# Nanobody swaps against the RimM PRC barrel domain

The target is the PRC barrel domain of ribosome maturation factor RimM from Burkholderia thailandensis.

Target sequence: ADEFYWVDLIGLDVVNEAGVALGKVADMIDNGVHSIMRVEYPATGKDGRPTTGERLIPFVGVYVKAVEQAAGRIVVDWEADY

Starting nanobody, numbered sequentially along the chain: QVQLQESGGGLVQPGGSLRLSCAASGLTSSNYIWSWYRQAPGKERELVATTYSRKDPDQYADSVKGRFTISRDNAKNTVSLQMNSLKPEDTAVYYCNLETFRGSYYDNYWGQGTQVTVSS

The two are predicted to dock like this:
């Protein structure tokens, strides 16, 4: 089985299986049960100015379908509105 | 917020069966992971089974495959663990675990545990 260090995941692009960009891995969180990717994406604030949105995506094989390190991306079964 | 209540533990002879249940009150997320864990005295807590809010296959520890079945009832916000062909090594406190995901929010809930004892 493939194993990945957290440092190797930071900065990778996260896309879903439909090709929708979900953001970049900014950090990894250990919750005692699963590793969780904290994914940041460009968003628009209430004042109309750029801000940063955040998604928490569990790093488990049901949701993480591929880690393509050479391509700089992680493919997930996840939706932007989750 | 979400509160978990386990039930269904007890004393059973080897080869017997038990059904554990865990009910969640206050669950509002559509993205969640239910798991059952167990811990025997003097041992580390171990994952037993996992079910997802999706149609993906349930997952089991090798030691319980073919004997245990995890299932969920979304209408009642419950998860169950059917335990068949029980062995003395299945003796442990069983805990239900619920993880919920919504946008930038993550929550991790644990039940209080229910004792399962398999003994002659």
């Amino acid at each position: 089985a493939d194993e990945f260090y957290w440092v190797d995941l930071i900065g990778l692009d996260v896309v879903n299986e439909a090709g929708v960009a979900l953001g970049k891995v900014a950090d990894m969180i250990d919750n005692g049960v699963h590793s969780i990717m904290r994914v940041e994406y460009p968003a628009t604030g209430k004042d109309g100015r750029p801000t940063t949105g955040e998604r928490l995506i569990p790093f488990v094989g049901v949701y993480v379908k591929a880690v393509e390190q050479a391509a700089g991306r992680i493919v997930v079964d996840w939706e932007a509105d989750y | 917020q979400v509160q978990l209540q386990e039930s269904g533990g007890g004393l059973v002879q080897p080869g017997g069966s038990l059904r554990l249940s865990c009910a969640a009150s206050g669950l509002t997320s559509s993205n969640y992971i239910w798991s059952w864990y167990r811990q025997a005295p003097g041992k580390e807590r171990e994952l037993v089974a996992t079910t997802y809010s999706r149609k993906d296959p349930d997952q089991y520890a090798d030691s319980v495959k073919g004997r245990f079945t995890i299932s969920r009832d979304n209408a009642k916000n419950t998860v169950s663990l059917q335990m068949n062909s029980l062995k003395p090594e299945d003796t442990a406190v069983y805990y239900c675990n619920l993880e919920t995901f919504r946008g930038s929010y993550y929550d991790n809930y644990w039940g209080q545990g229910t004792q399962v004892t398999v003994s002659s």

All structures and binding outcomes here are computed predictions, with no measurements behind them.

## Round 1: R102V and S104V

Introduced into the starting design, our first reference, R102V and S104V produce a large loss in predicted binding. In the binder's CDR3, Arg102 only grazes target Tyr82, while Ser104 rests against target Glu54. With two valines there, no reliable complex emerges, so contacts cannot show which swap is responsible.

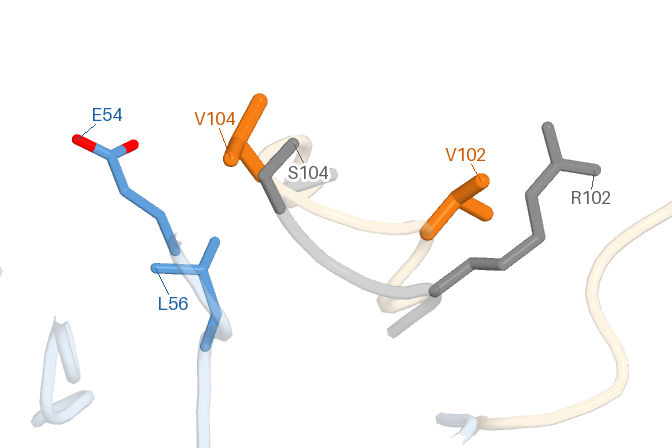
S104V and R102V near target Glu54 and Leu56, with old side chains gray, new ones orange and target residues blue. Here and below, any dashes link polar atoms that lie close in one sampled model; the text goes by what most predictions agree on, which may be fewer bonds.

## Round 2: Y32L and I33Y

Y32L with I33Y seems to hurt predicted binding badly. Binder Tyr32 hardly reaches target Tyr63, but its CDR1 neighbor Ile33 nestles against target His34, Pro58 and Tyr63. The variant cannot be placed with confidence. Tyrosine may be too bulky for position 33, although that swap is not tested alone.

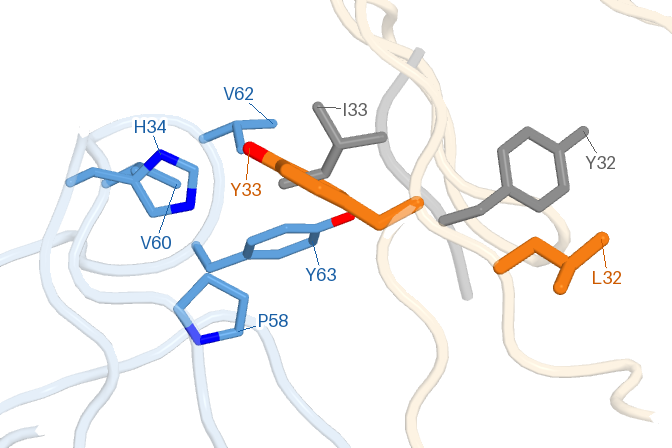
I33Y and Y32L beside target His34, Pro58, Val60, Val62 and Tyr63.

## Round 3: Y52V and E99S

When you put Y52V and E99S into the binder, predicted affinity falls sharply. Binder Tyr52 leans on target Val62, and binder Glu99 hydrogen-bonds to target Asn31 and His34 while touching Val33. Both replacements are shorter and may fail to reach these loop residues; the variant's binding geometry is uncertain.

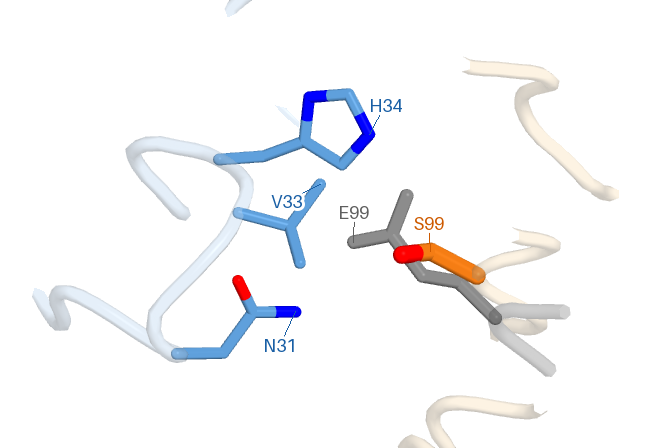
E99S beside target Asn31, Val33 and His34.

## Round 4: Y52D, S53D and G103D

Added to the reference, Y52D, S53D and G103D produce a large loss in computed binding. Binder Tyr52 contacts target Val62, Ser53 brushes target Tyr63, and Gly103 forms backbone-to-backbone hydrogen bonds with target Leu56 and Tyr82. No dependable pose remains. Three added carboxylates may repel this acidic target, and losing glycine may strain the backbone pairing.

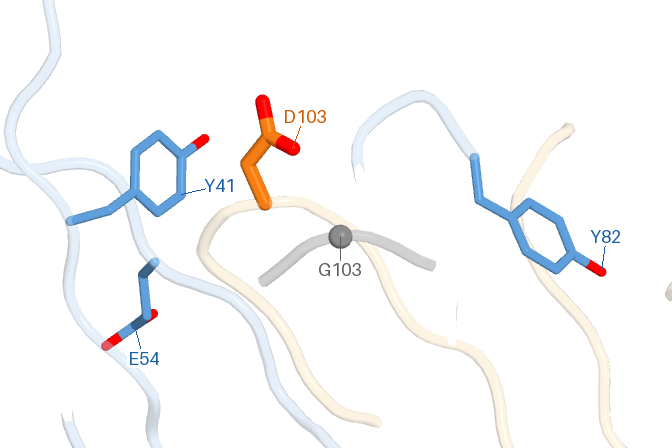
G103D near target Tyr41, Glu54 and Tyr82.

## Round 5: I33S and F101L

I33S with F101L appears very damaging to modelled binding. Binder Ile33 and Phe101 both touch target Pro58, and Phe101 also lies against target Ile36 and Trp78. The variant has no trustworthy placement. Shrinking both side chains plausibly leaves this hydrophobic surface poorly covered.

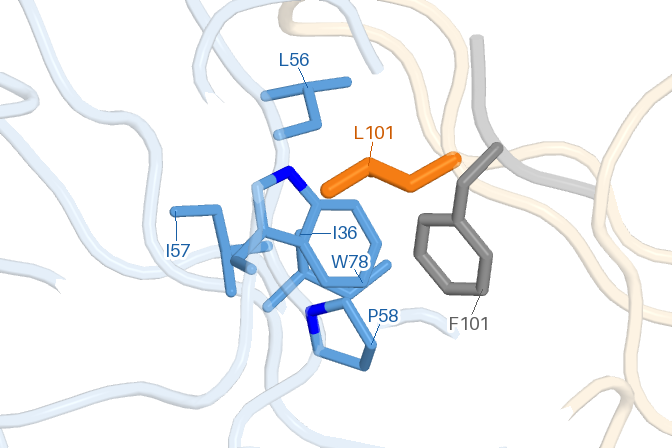
F101L, laid onto the earlier design's pose, near target Ile36, Leu56, Ile57, Pro58 and Trp78.

## Round 6: E99L

When you put E99L alone into the binder, predicted affinity drops steeply. Leucine's side chain cannot make the hydrogen bonds that Glu99 forms with target Asn31 and His34, and no convincing complex forms. This single swap shows that position 99 matters, probably through that polar attachment.

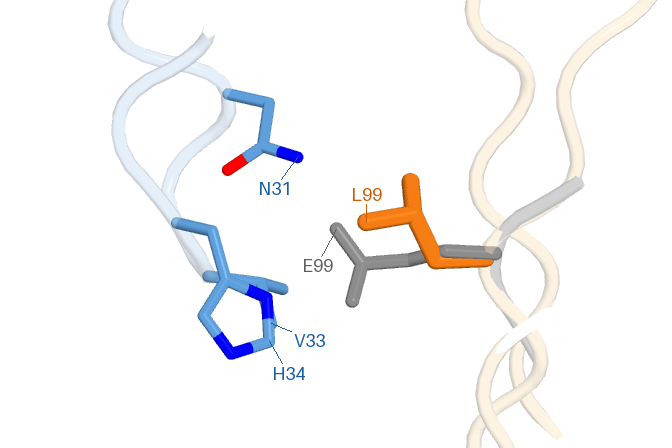
E99L, laid onto the earlier design's pose, beside target Asn31, Val33 and His34.

## Round 7: S30P

Introduced into the reference, S30P produces essentially no net change in predicted binding. Neither serine nor proline keeps a steady hold on the target from this CDR1 position. Elsewhere, binder Ser53 gains a hydrogen bond to target Tyr63 and binder Arg54 meets target Val62, without evident benefit. The starting design remains the reference.

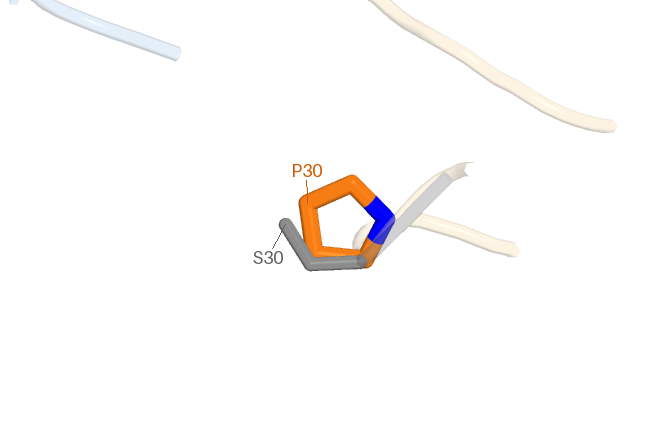
S30P, with no target residue close enough to be drawn.

## Round 8: S104Y

S104Y seems to hurt predicted binding. Tyrosine sits against target Glu54, just as serine does, so the contacts do not explain the loss. Possibly a large side chain fits poorly next to the backbone pairing made by binder Gly103.

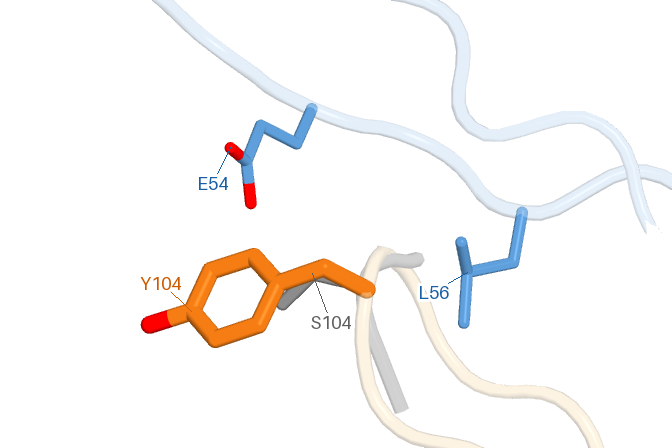
S104Y beside target Glu54 and Leu56.

## Round 9: F101Y, R102H and Y106W

With F101Y, R102H and Y106W in the binder, computed affinity falls a long way. In the reference, Phe101 covers hydrophobic target residues, Arg102 skims target Tyr82, and Tyr106 hydrogen-bonds to target Asn31 and touches Ile36. The variant's pose is unresolved. A hydroxyl in nonpolar surroundings at 101 or a larger ring at 106 could each be costly.

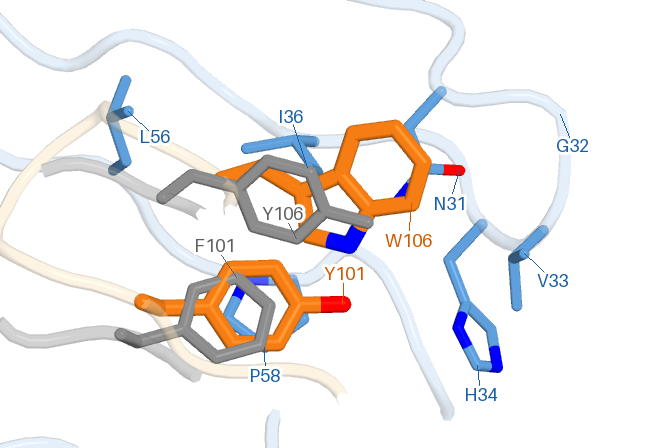
F101Y and Y106W, laid onto the earlier design's pose, near target Asn31, His34, Ile36, Leu56 and Pro58.

## Round 10: N31I

Introduced into the reference, N31I produces a gain in predicted binding. Binder Asn31 in CDR1 lies against target Trp78 and Tyr82, and isoleucine keeps both partners. A nonpolar side chain probably suits these aromatic rings better than an amide, which is costly to strip of water. This variant becomes the reference.

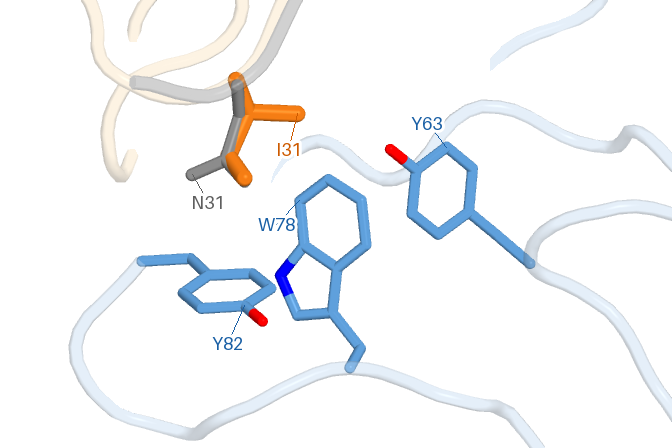
N31I beside target Tyr63, Trp78 and Tyr82.

## Round 11: Y105R and Y106Q

Y105R with Y106Q seems to help predicted binding. Binder position 105 only grazes target Leu56, before and after. Gln106 keeps tyrosine's hydrogen bond to target Asn31 and its contacts with Asn31 and Ile36, and also reaches Leu56.

Elsewhere, binder Ile31 now touches target Tyr63, binder Ser53 hydrogen-bonds to that same tyrosine, and binder Asn108 bonds to the backbone of target Asn31. Flexible glutamine may let the interface settle, but the two swaps cannot be separated. Both carry forward.

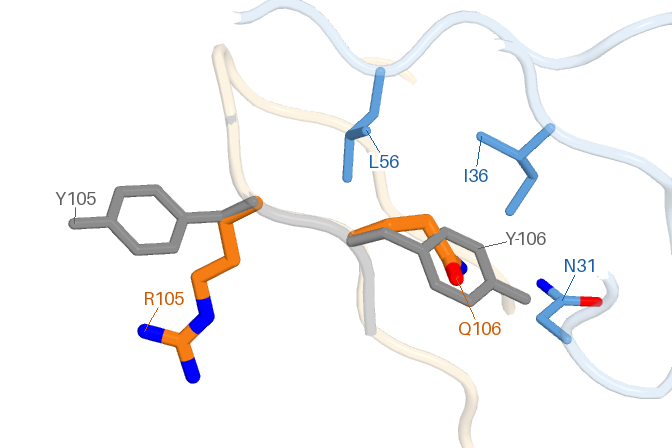
Y106Q and Y105R near target Asn31, Ile36 and Leu56.

## Round 12: I31M and E99Q

When you put I31M and E99Q into the binder, predicted affinity falls sharply. Met31 still touches target Tyr63, Trp78 and Tyr82, and Gln99 still hydrogen-bonds to target Asn31 and His34. The unchanged contacts offer no explanation; the lost charge at 99 or methionine's greater flexibility might contribute.

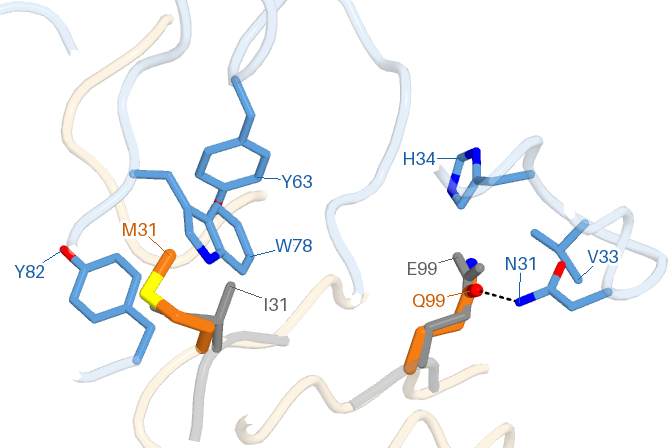
E99Q and I31M with target Asn31, Val33, His34, Tyr63, Trp78 and Tyr82.

## Round 13: R54L, D56M and E99D

Made in the reference, R54L, D56M and E99D produce a large loss in modelled binding. In CDR2, Arg54 forms a salt bridge with target Asp77, and Asp56 forms one with target Lys65. Neutral replacements can make neither, and aspartate shortens the reach of binder position 99. Any of these could explain why no reliable pose is found.

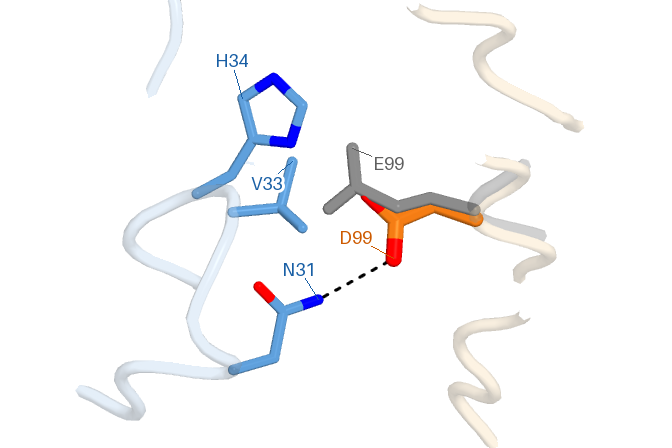
E99D beside target Asn31, Val33 and His34.

## Round 14: Y52F, D56E and N97L

Together, Y52F, D56E and N97L seem to help predicted binding. Binder Phe52 and Glu56 stay against target Val62, and Glu56 preserves the salt bridge to target Lys65. In CDR3, Leu97 settles against target Val33, which Asn97 scarcely reaches.

Binder Arg54 adds packing against target Asp77 and a hydrogen bond to Tyr82, and binder Asn108 adds one to target Asn31. Packing is lost between binder Glu99 and target His34, and between binder Gln106 and target Ile36. Better hydrophobic matching to the two valines is a plausible reason for the gain, though no swap is isolated. All three enter the reference.

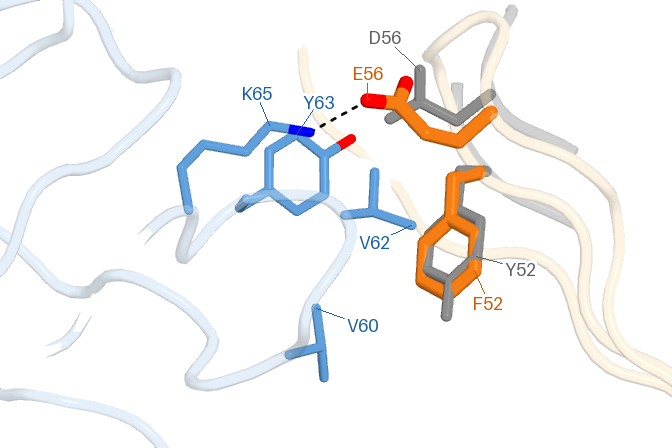
Y52F and D56E near target Val60, Val62, Tyr63 and Lys65.

## Round 15: R102F and S104L

When you put R102F and S104L into the binder, expected affinity drops steeply. Phe102 loses arginine's faint contact with target Tyr82, while Leu104 still meets target Glu54. Between them, Gly103 loses its backbone hydrogen bonds to target Leu56 and Tyr82, suggesting a displaced loop. Binder Arg54 also loses packing against target Asp77, and binder Gln106 regaining target Ile36 does not compensate.

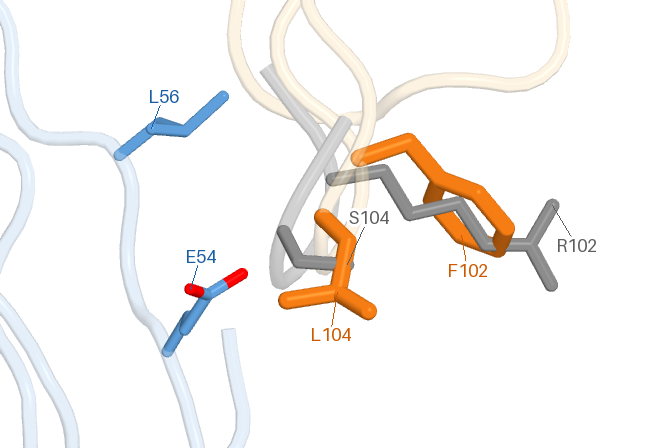
S104L and R102F near target Glu54 and Leu56.

## Round 16: E99Y, F101V and S104R

Introduced into the reference, E99Y, F101V and S104R produce a large loss in predicted binding. They replace the carboxylate bonded to target Asn31 and His34, remove the ring lying on target Ile36, Pro58 and Trp78, and add bulk beside target Glu54. Arginine could in principle pair with Glu54, but there is no credible pose to support that.

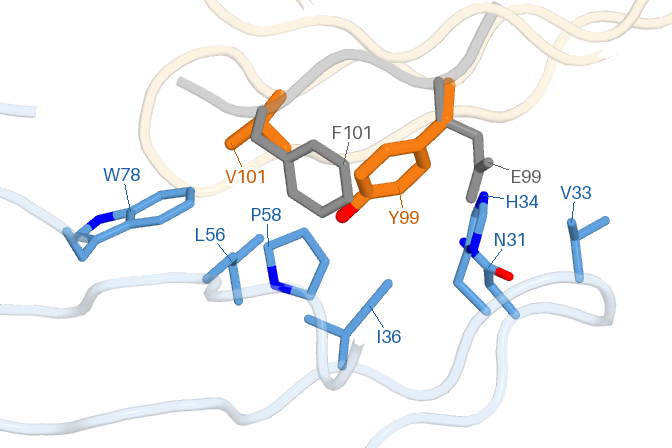
E99Y and F101V near target Asn31, Val33, His34, Ile36, Pro58 and Trp78.

## Round 17: F52Y and Q106Y

F52Y with Q106Y, restoring two starting tyrosines, seems to hurt predicted binding. Tyr52 touches target Val60 as well as Val62. Tyr106 keeps the hydrogen bond to target Asn31 but trades Leu56 for Ile36. Binder Asn108 loses its hydrogen bonds to target Asn31, which may account for the decline. Neither swap is kept.

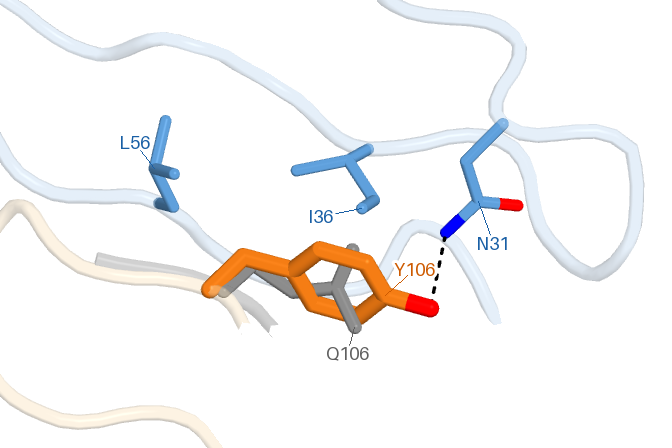
Q106Y beside target Asn31, Ile36 and Leu56.

## The resulting design

The overall best is the round 14 design, predicted to bind far better than the start. It carries N31I, Y52F, D56E, N97L, Y105R and Y106Q, and its interface is modelled with confidence.

Final sequence: QVQLQESGGGLVQPGGSLRLSCAASGLTSSIYIWSWYRQAPGKERELVATTFSRKEPDQYADSVKGRFTISRDNAKNTVSLQMNSLKPEDTAVYYCLLETFRGSRQDNYWGQGTQVTVSS

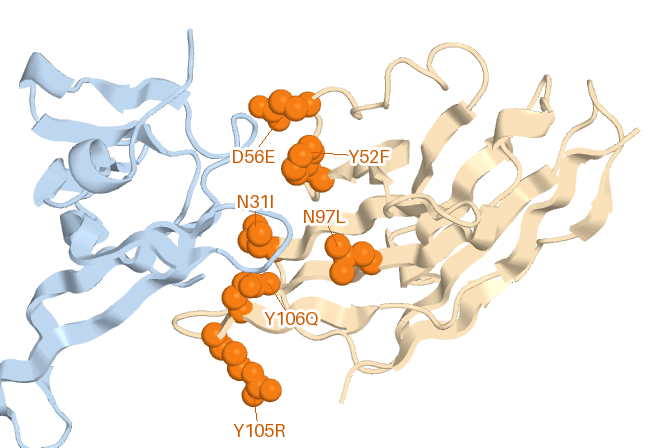
The whole final complex, with the target pale blue, the binder pale orange and side chains that differ from the start as orange spheres.

## What this target wants from a binder

The predictions favor nonpolar side chains over the target's aromatic and aliphatic surfaces. Binder Ile31 covers target Tyr63, Trp78 and Tyr82, and binder Phe101 covers target Ile36, Pro58 and Trp78. Binder Ile33, Phe52 and Leu97 meet target His34, Val62 and Val33, respectively.

They also favor specific polar partners: glutamate at binder position 99 for target Asn31 and His34, amides at 106 and 108 for target Asn31, and serine at 53 for target Tyr63. Binder Arg54 and an acid at 56 complement target Asp77 and Lys65, while binder Gly103, followed by a small Ser104, pairs with the backbone of target Leu56 and Tyr82.

The predictions argue against replacing binder Glu99 or enlarging Ser104, each supported by a single swap. Changing binder Ile33, Phe101, Arg102 or Gly103, or removing the CDR2 salt bridges, also looks risky, though that evidence comes only from combined swaps.